# Reading a Helical Interface: Swaps Against a Ribbon-Helix-Helix Protein

The target is a predicted DNA-binding protein with a ribbon-helix-helix domain, from a Poribacteria bacterium. The binder is a three-helix miniprotein of 93 residues.

Target sequence: MASSLKPVTFKVTQQQLDWLEQESEKTGLNKVEIVRRALDDYKDVQAEKEQSQYFTLQQQQNIKIMAKMQNISEAEVIRKAVERETRFIAKSQKRRS

Starting binder sequence: SIKEEIFDLLSGILFLQLKINILLAEIEDSDGDNKGIKKKLNFMQKKLEDIADIILINADKLDKKEIEKLKEEVDEIEEVIDEIDFKVEDEIN

Predicted complex (target, then binder):
């Protein structure tokens, strides 16, 4: 059974390494786990930037609730809403090509 | 299932809210007098917001009959939005 973890190699600055060591001591997390969480946080920030361009704050809050209802990502909630367009298009195809 | 129907209804509402947001942005970019259309779109947006609130607050209490009534309200709102969409398309072209 394949692991969910994939190896990757990259270089960081000394300042970044020093911070990782400090954060590792502070939290008890190993450096790799800190990096994985930072990548996830970056993905979340990018998704929030895209959502704020198209949705009001209240709509973004509703997307979060809907994601929890189905245990799926917020991006998947948005994708499902847009992809339902095929069903809506079939229902009112005279109005849309 | 009722849970799937609720999610589907919320998903349709979210799509319509996105459509309103896009239409409002297009109107803002045009020089036309669109105050009536903007007011109507904002009213439809508020109606969709109120329906979504009812669903989210009462999700575990809604029965199939109540969900169907909310679907009918959303369908009526969708018709209004589609009429506006046609008008905006006509004015641009």
């Amino acid at each position: 059974m394949a692991s969910s973890l994939k190896p990757v190699t990259f270089k960081v600055t000394q300042q970044q390494l020093d911070w990782l060591e400090q954060e590792s001591e502070k939290t008890g997390l190993n450096k790799v786990e800190i990096v994985r969480r930072a990548l996830d946080d970056y993905k979340d920030v990018q998704a929030e930037k895209e959502q704020s361009q198209y949705f009001t704050l209240q709509q973004q809050q509703n997307i979060k609730i809907m994601a929890k209802m189905q245990n799926i990502s917020e991006a998947e909630v948005i994708r499902k809403a847009v992809e339902r367009e095929t069903r809506f298009i079939a229902k009112s195809q005279k109005r849309r090509s | 299932s009722i849970k799937e129907e609720i999610f589907d209804l919320l998903s349709g509402i979210l799509f319509l809210q996105l459509k309103i947001n896009i239409l409002l942005a297009e109107i803002e970019d045009s020089d036309g007098d669109n105050k009536g259309i903007k007011k109507k779109l904002n009213f439809m947006q508020k109606k969709l917001e109120d329906i979504a609130d009812i669903i989210l607050i009462n999700a575990d209490k809604l029965d199939k009959k109540e969900i169907e009534k909310l679907k009918e309200e959303v369908d009526e709102i969708e018709e209004v939005i589609d009429e506006i969409d046609f008008k905006v398309e006509d004015e641009i072209n």

The site poses a mixed chemical problem. The target's Phe55, Ile63, Ile65, Met66, Met69, Ala81 and Phe88 offer nonpolar surface, which favors greasy partners. Around them lie polar Gln58, Gln59 and Asn62, and charged Lys80, Arg84, Glu85, Lys91, Arg95 and Arg96. A binder must cover the first group without leaving the second poorly matched.

The starting binder meets this surface mostly with helix 1. Its Phe7, Leu10, Leu14, Phe15 and Leu18 pack against the nonpolar patches, and its Asn21 side chain hydrogen-bonds to the target's Tyr54 backbone and to Gln59. Helix 2 adds Glu49 and Asp53, both hydrogen-bonded to Gln58, and Leu56, which packs against Asn62 and Ile65.

Every structure and every outcome below was computed by a model, not measured at the bench. Each step was compared with the current lead, which at first was the starting binder.

## Step 1: Glu49Met

Glu49, on the binder's helix 2, hydrogen-bonded to the target's Gln58 and packed against it. The swap replaced a charged side chain with a flexible, nonpolar one of similar length.

The modelled interaction got weaker, so the current lead kept Glu49. Met49 still packed against Gln58 and also reached Gln59, but the hydrogen bond was gone. A likely reason is that a greasy side chain is a poor match for two polar glutamines.

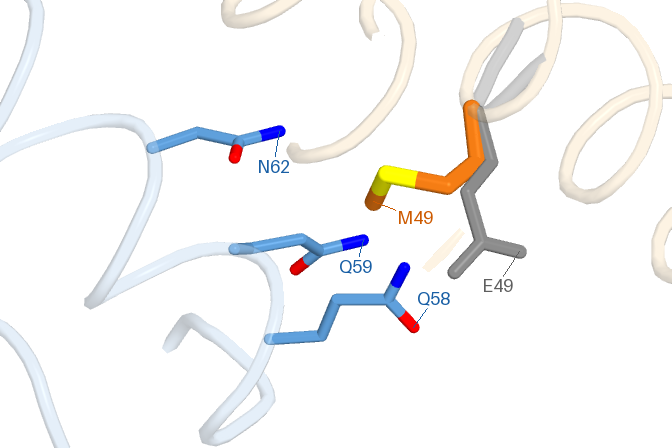
Glu49Met, with the target's Gln58, Gln59 and Asn62 drawn; the old side chain is gray, the new one orange and the target's residues blue. Here and below, any dashes link polar atoms that lie close in one sampled model; the text follows the consensus of the predictions, so the two can differ.

## Step 2: Lys3Leu + Lys19Met + Gln45Arg

Two of these residues sat on helix 1 and one on helix 2. Lys3 only grazed the target's Gln70, Lys19 had no lasting contact, and Gln45 lightly touched Gln59. The swaps removed two positive charges and added one elsewhere.

Computed binding went down by a large margin, and the lead was unchanged. The model could not place this variant reliably, so no new contacts can be read. The old contacts were too slight to explain so large a loss, and nothing here shows which swap was responsible.

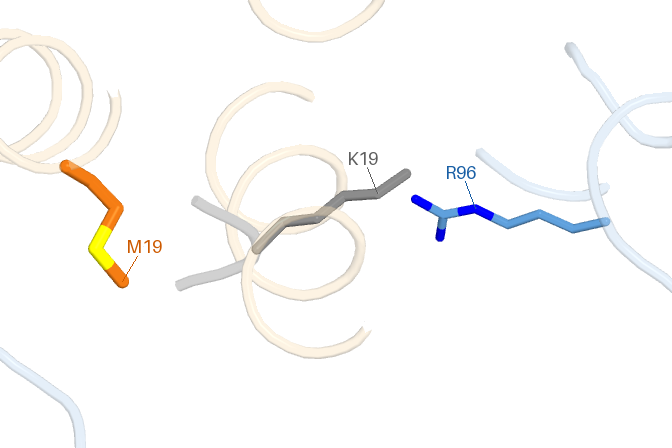
Lys19Met, with the variant laid onto the earlier design's pose and the target's Arg96 drawn.

## Step 3: Leu10Val + Glu49Gly + Leu56Tyr

Leu10 packed against the target's Met66 and Met69, Glu49 held Gln58, and Leu56 packed against Asn62 and Ile65. The swaps trimmed the first side chain, removed the second and put a larger, partly polar ring at the third.

The trio was predicted to destabilize the complex severely, and the lead stood. Again the model gave no dependable pose. All three swaps disturbed existing contacts, which may be why the loss was large, but their shares cannot be separated.

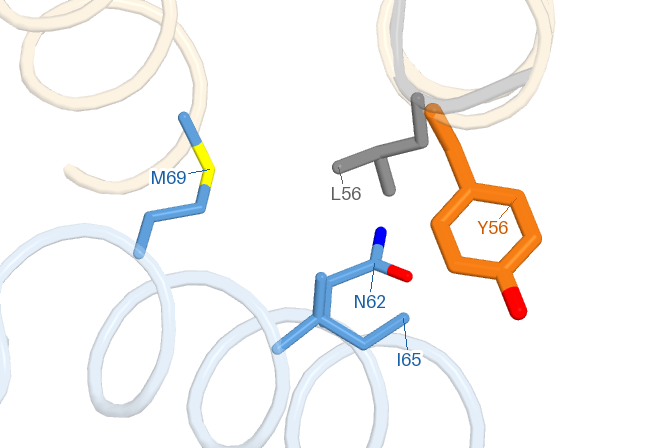
Leu56Tyr, with the variant laid onto the earlier design's pose and the target's Asn62, Ile65 and Met69 drawn.

## Step 4: Phe7Ser + Phe15Leu + Gln45Leu

Phe7 packed against the target's Met66, Gln70 and Lys80. Phe15, two helical turns further along, packed against Ala81, Glu85 and Phe88. Gln45 just reached Gln59. Here one aromatic ring became a small polar group, the other a smaller nonpolar one, and the glutamine turned greasy.

This variant was expected to be a much weaker binder, and it was not carried forward. Its position on the target was too uncertain to interpret. Losing two aromatic rings from the nonpolar contact probably contributed, though Gln45Leu changed at the same time.

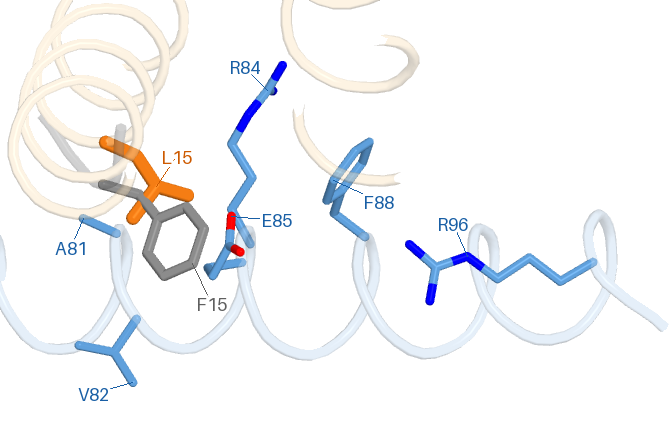
Phe15Leu, with the target's Ala81, Val82, Arg84, Glu85, Phe88 and Arg96 drawn.

## Step 5: Phe7Tyr + Asn21Asp + Leu56Phe

The current lead still had Phe7 against Met66, Gln70 and Lys80, and Leu56 against Asn62 and Ile65. Asn21's side chain hydrogen-bonded to the target's Tyr54 backbone and to Gln59. The swaps added a hydroxyl at 7, a negative charge at 21 and a ring at 56.

The modelled interaction became far weaker, leaving the lead as it was. No new contacts could be trusted. One possible cause is the charge that replaced a neutral amide at 21, but the step does not isolate it from the other two swaps.

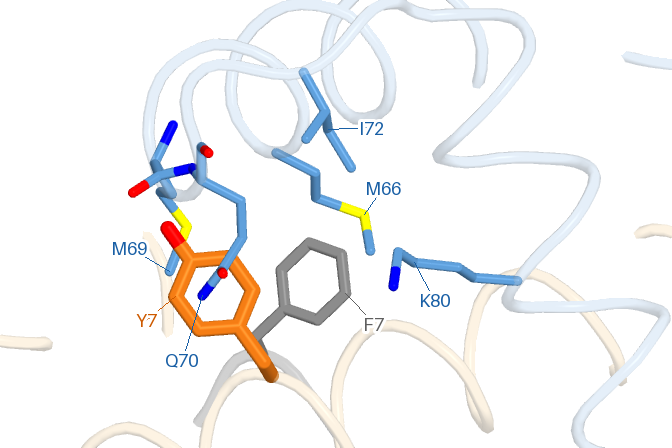
Phe7Tyr, with the variant laid onto the earlier design's pose and the target's Met66, Met69, Gln70, Ile72 and Lys80 drawn.

## Step 6: Asp8Asn + Ser11Thr + Gln17Tyr

All three positions lie on helix 1. Asp8 had no lasting contact, Ser11 brushed the target's Met66, Lys80 and Ala81, and Gln17 packed against Gln59. The swaps removed a charge, added a methyl group and replaced an amide with a large ring.

The complex was predicted to be strongly destabilized, and the lead did not change. The model offered no firm pose. Tyr17 was the largest change in size and may have fitted badly beside Gln59, but that remains a guess while three swaps are bundled.

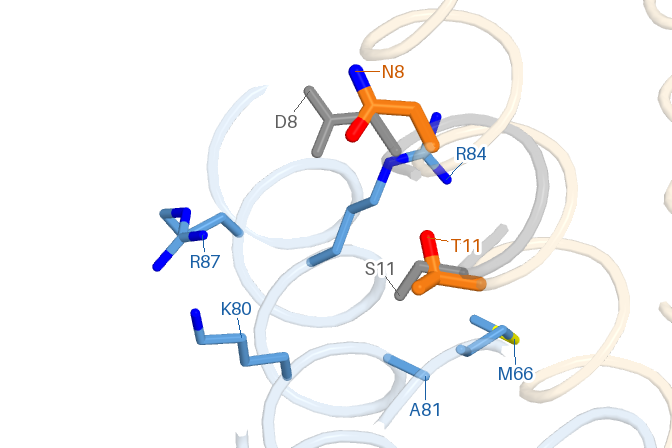
Ser11Thr and Asp8Asn, with the target's Met66, Lys80, Ala81, Arg84 and Arg87 drawn.

## Step 7: Lys3Ser + Phe15Arg + Glu79His

Lys3 grazed the target's Gln70, and Glu79, on helix 3, had no lasting contact. Phe15 was the substantial one, packed against Ala81, Glu85 and Phe88. Its swap exchanged an aromatic ring for a long, positively charged side chain.

Computed binding fell sharply, so all three original residues stayed. The new arrangement could not be resolved with confidence. Placing a charge where a ring had covered Ala81 and Phe88 is a plausible cause, though not one this step proves.

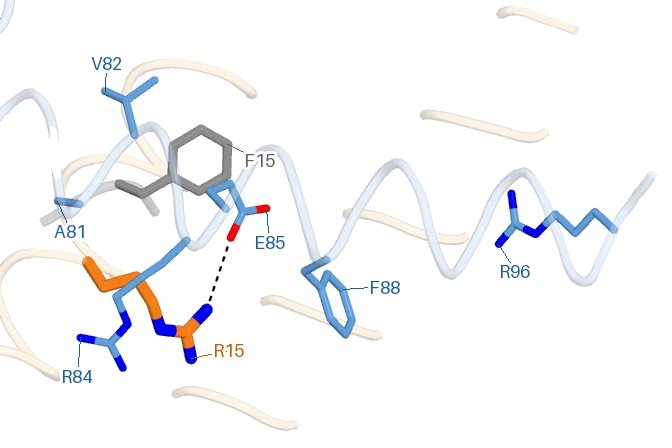
Phe15Arg, with the target's Ala81, Val82, Arg84, Glu85, Phe88 and Arg96 drawn.

## Step 8: Glu49Leu

This step returned to Glu49 alone, still hydrogen-bonded to the target's Gln58 and packed against it. Leucine is nonpolar, and shorter and more branched than methionine.

The swap was expected to give a much weaker binder, and Glu49 remained. The model had no reliable pose to show. Because nothing else changed, the predicted loss belongs to this swap, and it fits the idea that a greasy side chain suits the polar surface around Gln58 poorly.

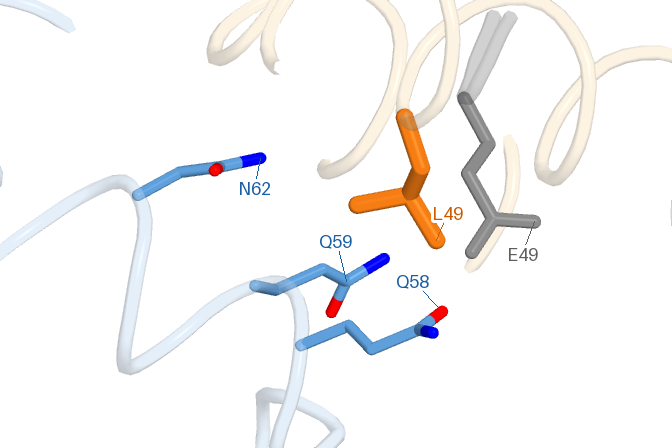
Glu49Leu, with the target's Gln58, Gln59 and Asn62 drawn.

## Step 9: Asp82Asn

Asp82 sat on helix 3 without a lasting contact to the target. The swap kept its size nearly the same and removed its negative charge.

Predicted binding was essentially unchanged, and the lead kept Asp82. Asn82 made no lasting contact either, which probably explains why so little happened.

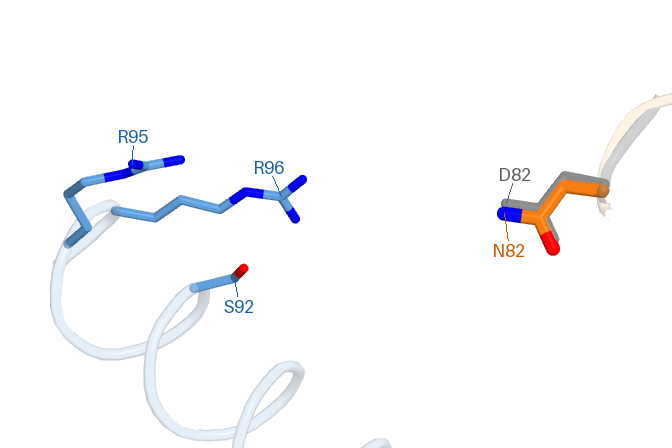
Asp82Asn, with the target's Ser92, Arg95 and Arg96 drawn.

## Step 10: Leu18Tyr + Ile22Lys + Glu49Gln

Leu18 packed against the target's Tyr54 and Phe55. Ile22, one turn further along helix 1, had no lasting contact. Glu49 hydrogen-bonded to Gln58 and packed on it. The swaps introduced an aromatic ring, a positive charge and a neutral amide.

Computed binding went up, and all three swaps entered the current lead. Tyr18 kept its two contacts and added the target's Val82, while Lys22 packed against Tyr54. Gln49 stayed against Gln58 without the hydrogen bond, and Asp53 lost its own bond there. The wider contact of the larger ring may have helped, but the gain belongs to the trio.

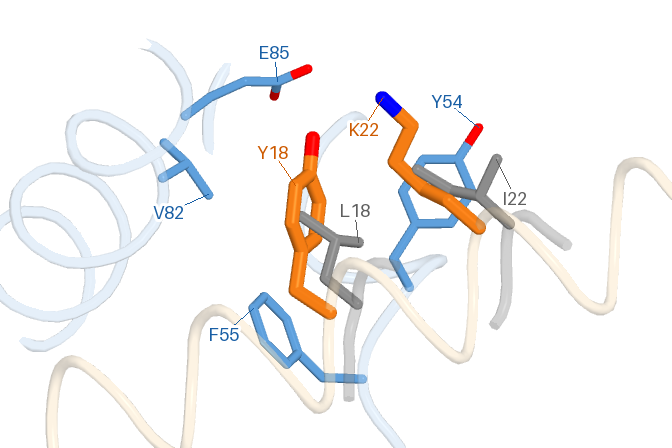
Leu18Tyr and Ile22Lys, with the target's Tyr54, Phe55, Val82 and Glu85 drawn.

## Step 11: Asp82Val

In the current lead, the binder's Asp82 packed against the target's Phe88 and hydrogen-bonded to Ser92. The swap gave up that polar group for a compact, nonpolar side chain.

The complex was predicted to be stabilized, and Val82 was carried forward. It packed against the target's Phe88, Lys91, Ser92 and Arg95. Elsewhere, Ser11 gained a hydrogen bond to Arg84, and Lys19 and Lys22 formed salt bridges with Glu85. The likeliest reason is that valine's nonpolar surface suits Phe88 better than a charged group does.

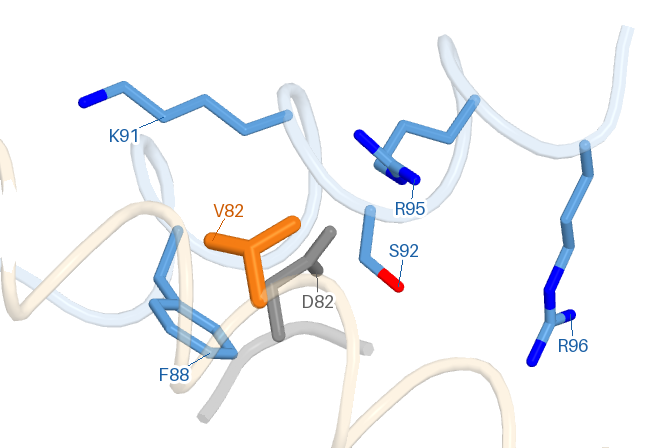
Asp82Val, with the target's Phe88, Lys91, Ser92, Arg95 and Arg96 drawn.

## Step 12: Lys19Leu + Ile81Met + Phe86Ile

Lys19 made a salt bridge with the target's Glu85 and packed against Phe88. On helix 3, Ile81 also packed against Phe88, and Phe86 lay against Arg96. The swaps exchanged a charge for a nonpolar side chain, a branched side chain for a flexible one, and a ring for a smaller group.

This combination was expected to be a stronger binder, and it became the current lead. Leu19 and Met81 both packed against Phe88, and Ile86 moved to Arg95. Salt bridges appeared from Glu79 to Lys91 and from Asp90 to Arg96, while Leu16 and Glu83 lost contacts. Leucine may suit Phe88 better than lysine did, but the three swaps were not tested apart.

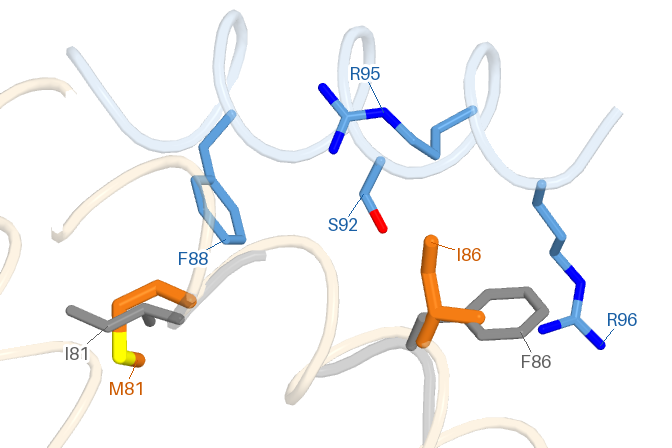
Phe86Ile and Ile81Met, with the target's Phe88, Ser92, Arg95 and Arg96 drawn.

## Step 13: Tyr18Phe

Tyr18 now packed against the target's Gln51, Tyr54, Phe55 and Val82. This single swap removed only its hydroxyl group.

The modelled interaction held level, so Tyr18 stayed. Phe18 lost Gln51 but kept the other three contacts. The ring, rather than the hydroxyl, probably does most of the work here.

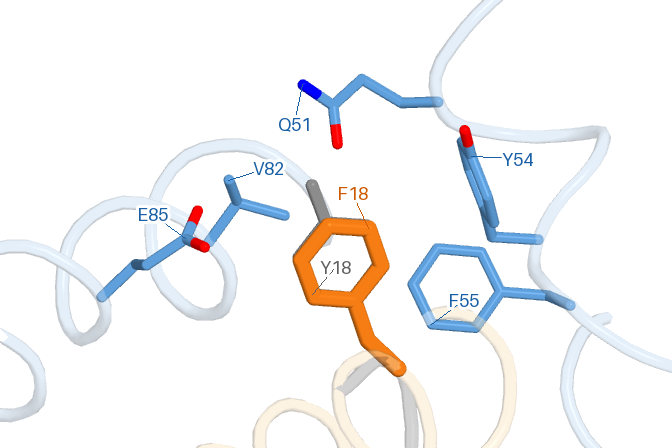
Tyr18Phe, with the target's Gln51, Tyr54, Phe55, Val82 and Glu85 drawn.

## Step 14: Phe7Lys + Leu14Tyr + Asp85Tyr

Phe7 packed against the target's Met66, Gln70, Val77 and Lys80. Leu14 faced Phe55, Ile63, Met66 and Ala81. On helix 3, Asp85 packed against Phe88 and hydrogen-bonded to Ser92. The swaps put a positive charge at 7 and bulky rings at 14 and 85.

Computed binding dropped steeply, and the lead was kept. The model could not settle on a pose. Lys7 would have brought a positive charge toward the target's Lys80, a likely penalty, but either tyrosine could also have contributed.

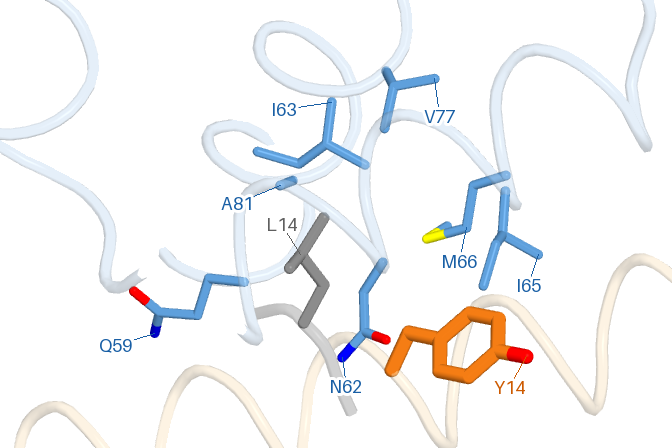
Leu14Tyr, with the target's Gln59, Asn62, Ile63, Ile65, Met66, Val77 and Ala81 drawn.

## Step 15: Ser11Glu + Tyr18His + Ile86Val

Ser11 hydrogen-bonded to the target's Arg84, Tyr18 packed against Gln51, Tyr54, Phe55 and Val82, and Ile86 lay against Arg95. The swaps added a negative charge, a smaller and more polar ring, and a slightly shorter nonpolar side chain.

The variant was predicted to be a weaker binder, and none of its swaps was kept. Glu11 did form a salt bridge with Arg84 and packed against Lys80 and Ala81. His18 lost Gln51, and Val86 shifted to Arg96. The more polar ring at 18 may have cost more than the salt bridge gave, but the contacts alone do not settle it.

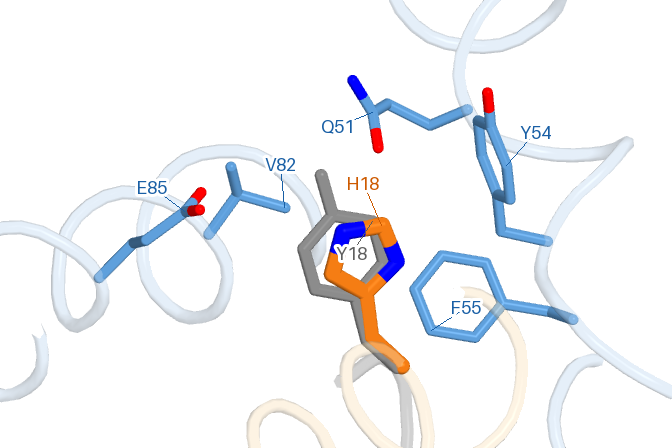
Tyr18His, with the target's Gln51, Tyr54, Phe55, Val82 and Glu85 drawn.

## Step 16: Ser11Thr + Gly12Asn + Glu89Gln

Ser11 hydrogen-bonded to the target's Arg84, its neighbor Gly12 only grazed Arg84, and Glu89, on helix 3, lightly touched Arg96. The swaps added a methyl group, gave the glycine an amide side chain and neutralized a charge.

No real change in binding was predicted, so the lead stayed as it was. Thr11 gave up the hydrogen bond and packed against Lys80 and Ala81, while Asn12 formed a new one to Arg84. Those changes may simply have offset each other.

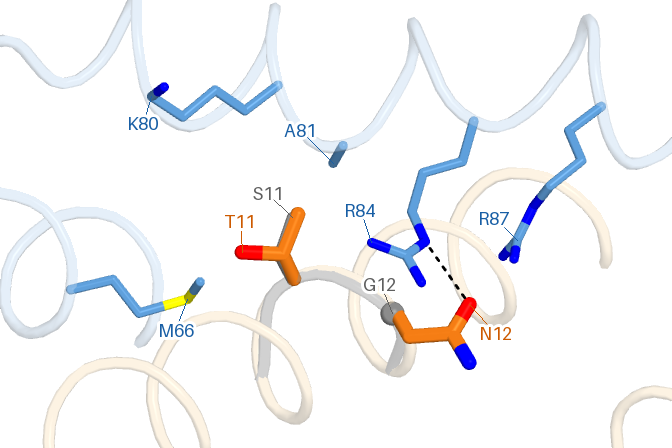
Ser11Thr and Gly12Asn, with the target's Met66, Lys80, Ala81, Arg84 and Arg87 drawn.

## Step 17: Leu10Gly + Tyr18Gly + Met81Ile

Leu10 packed against the target's Met66 and Met69, Tyr18 against Gln51, Tyr54, Phe55 and Val82, and Met81 against Phe88. Two swaps removed whole side chains, and the third exchanged one nonpolar group for another.

The complex was predicted to be destabilized, and the lead held. Gly10 and Gly18 kept only faint contact, while Ile81 still packed against Phe88. Lys22 lost both Tyr54 and its salt bridge with Glu85. The missing side chains at 10 and 18 probably explain most of the loss, although new contacts from Lys3, Phe7 and Gln49 appeared elsewhere.

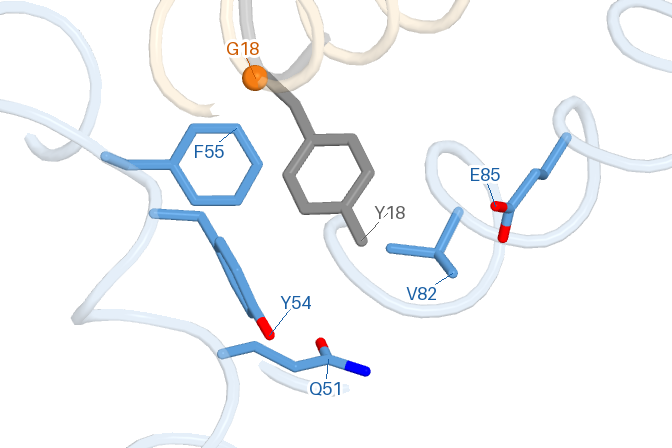
Tyr18Gly, with the target's Gln51, Tyr54, Phe55, Val82 and Glu85 drawn.

## The best design

The overall best was the lead established at Step 12. It carries Leu18Tyr, Lys19Leu, Ile22Lys, Glu49Gln, Ile81Met, Asp82Val and Phe86Ile, and it is predicted to bind far more strongly than the starting binder.

Best binder sequence: SIKEEIFDLLSGILFLQYLINKLLAEIEDSDGDNKGIKKKLNFMQKKLQDIADIILINADKLDKKEIEKLKEEVDEIEEVMVEIDIKVEDEIN

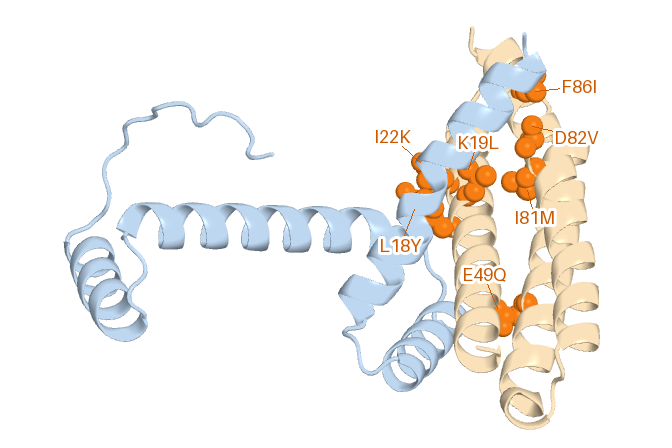
The whole final complex, with the target in pale blue, the binder in pale orange and the side chains that differ from the start as orange spheres.

## What this target wants from a binder

The predictions favor a nonpolar stripe along helix 1. Phe7, Leu10, Leu14 and Phe15 cover the target's Met66, Met69, Phe55, Ile63, Ala81 and Phe88. Every variant that altered one of them was predicted to be worse, though always alongside other swaps. Position 18 favors an aromatic ring: tyrosine and phenylalanine were equivalent, while histidine and glycine appeared only in weaker combinations.

Position 49 calls for a polar side chain beside Gln58. Methionine and leucine each lowered predicted binding on their own, whereas glutamine was part of an improved trio. Asn21, which bonds to Tyr54's backbone and Gln59, is worth keeping, though its one replacement was never tested alone.

On helix 3, valine at 82 has the clearest support, since it was a single swap that improved predicted binding. Leu19 and Met81 also suit Phe88, with less certainty because they arrived together. Around this patch, acidic Asp8, Glu78, Glu79 and Asp90 pair with the target's Arg84, Lys91, Arg95 and Arg96, and Lys22 pairs with Glu85. These pairings make chemical sense, but their individual worth is mostly untested.

The predictions advise against greasy side chains beside Gln58, and they urge caution about stripping side chains from helix 1 or placing a positive charge at 7 or 15. A new salt bridge is no guarantee either: Glu11 gained one in a combination that was still predicted to be weaker.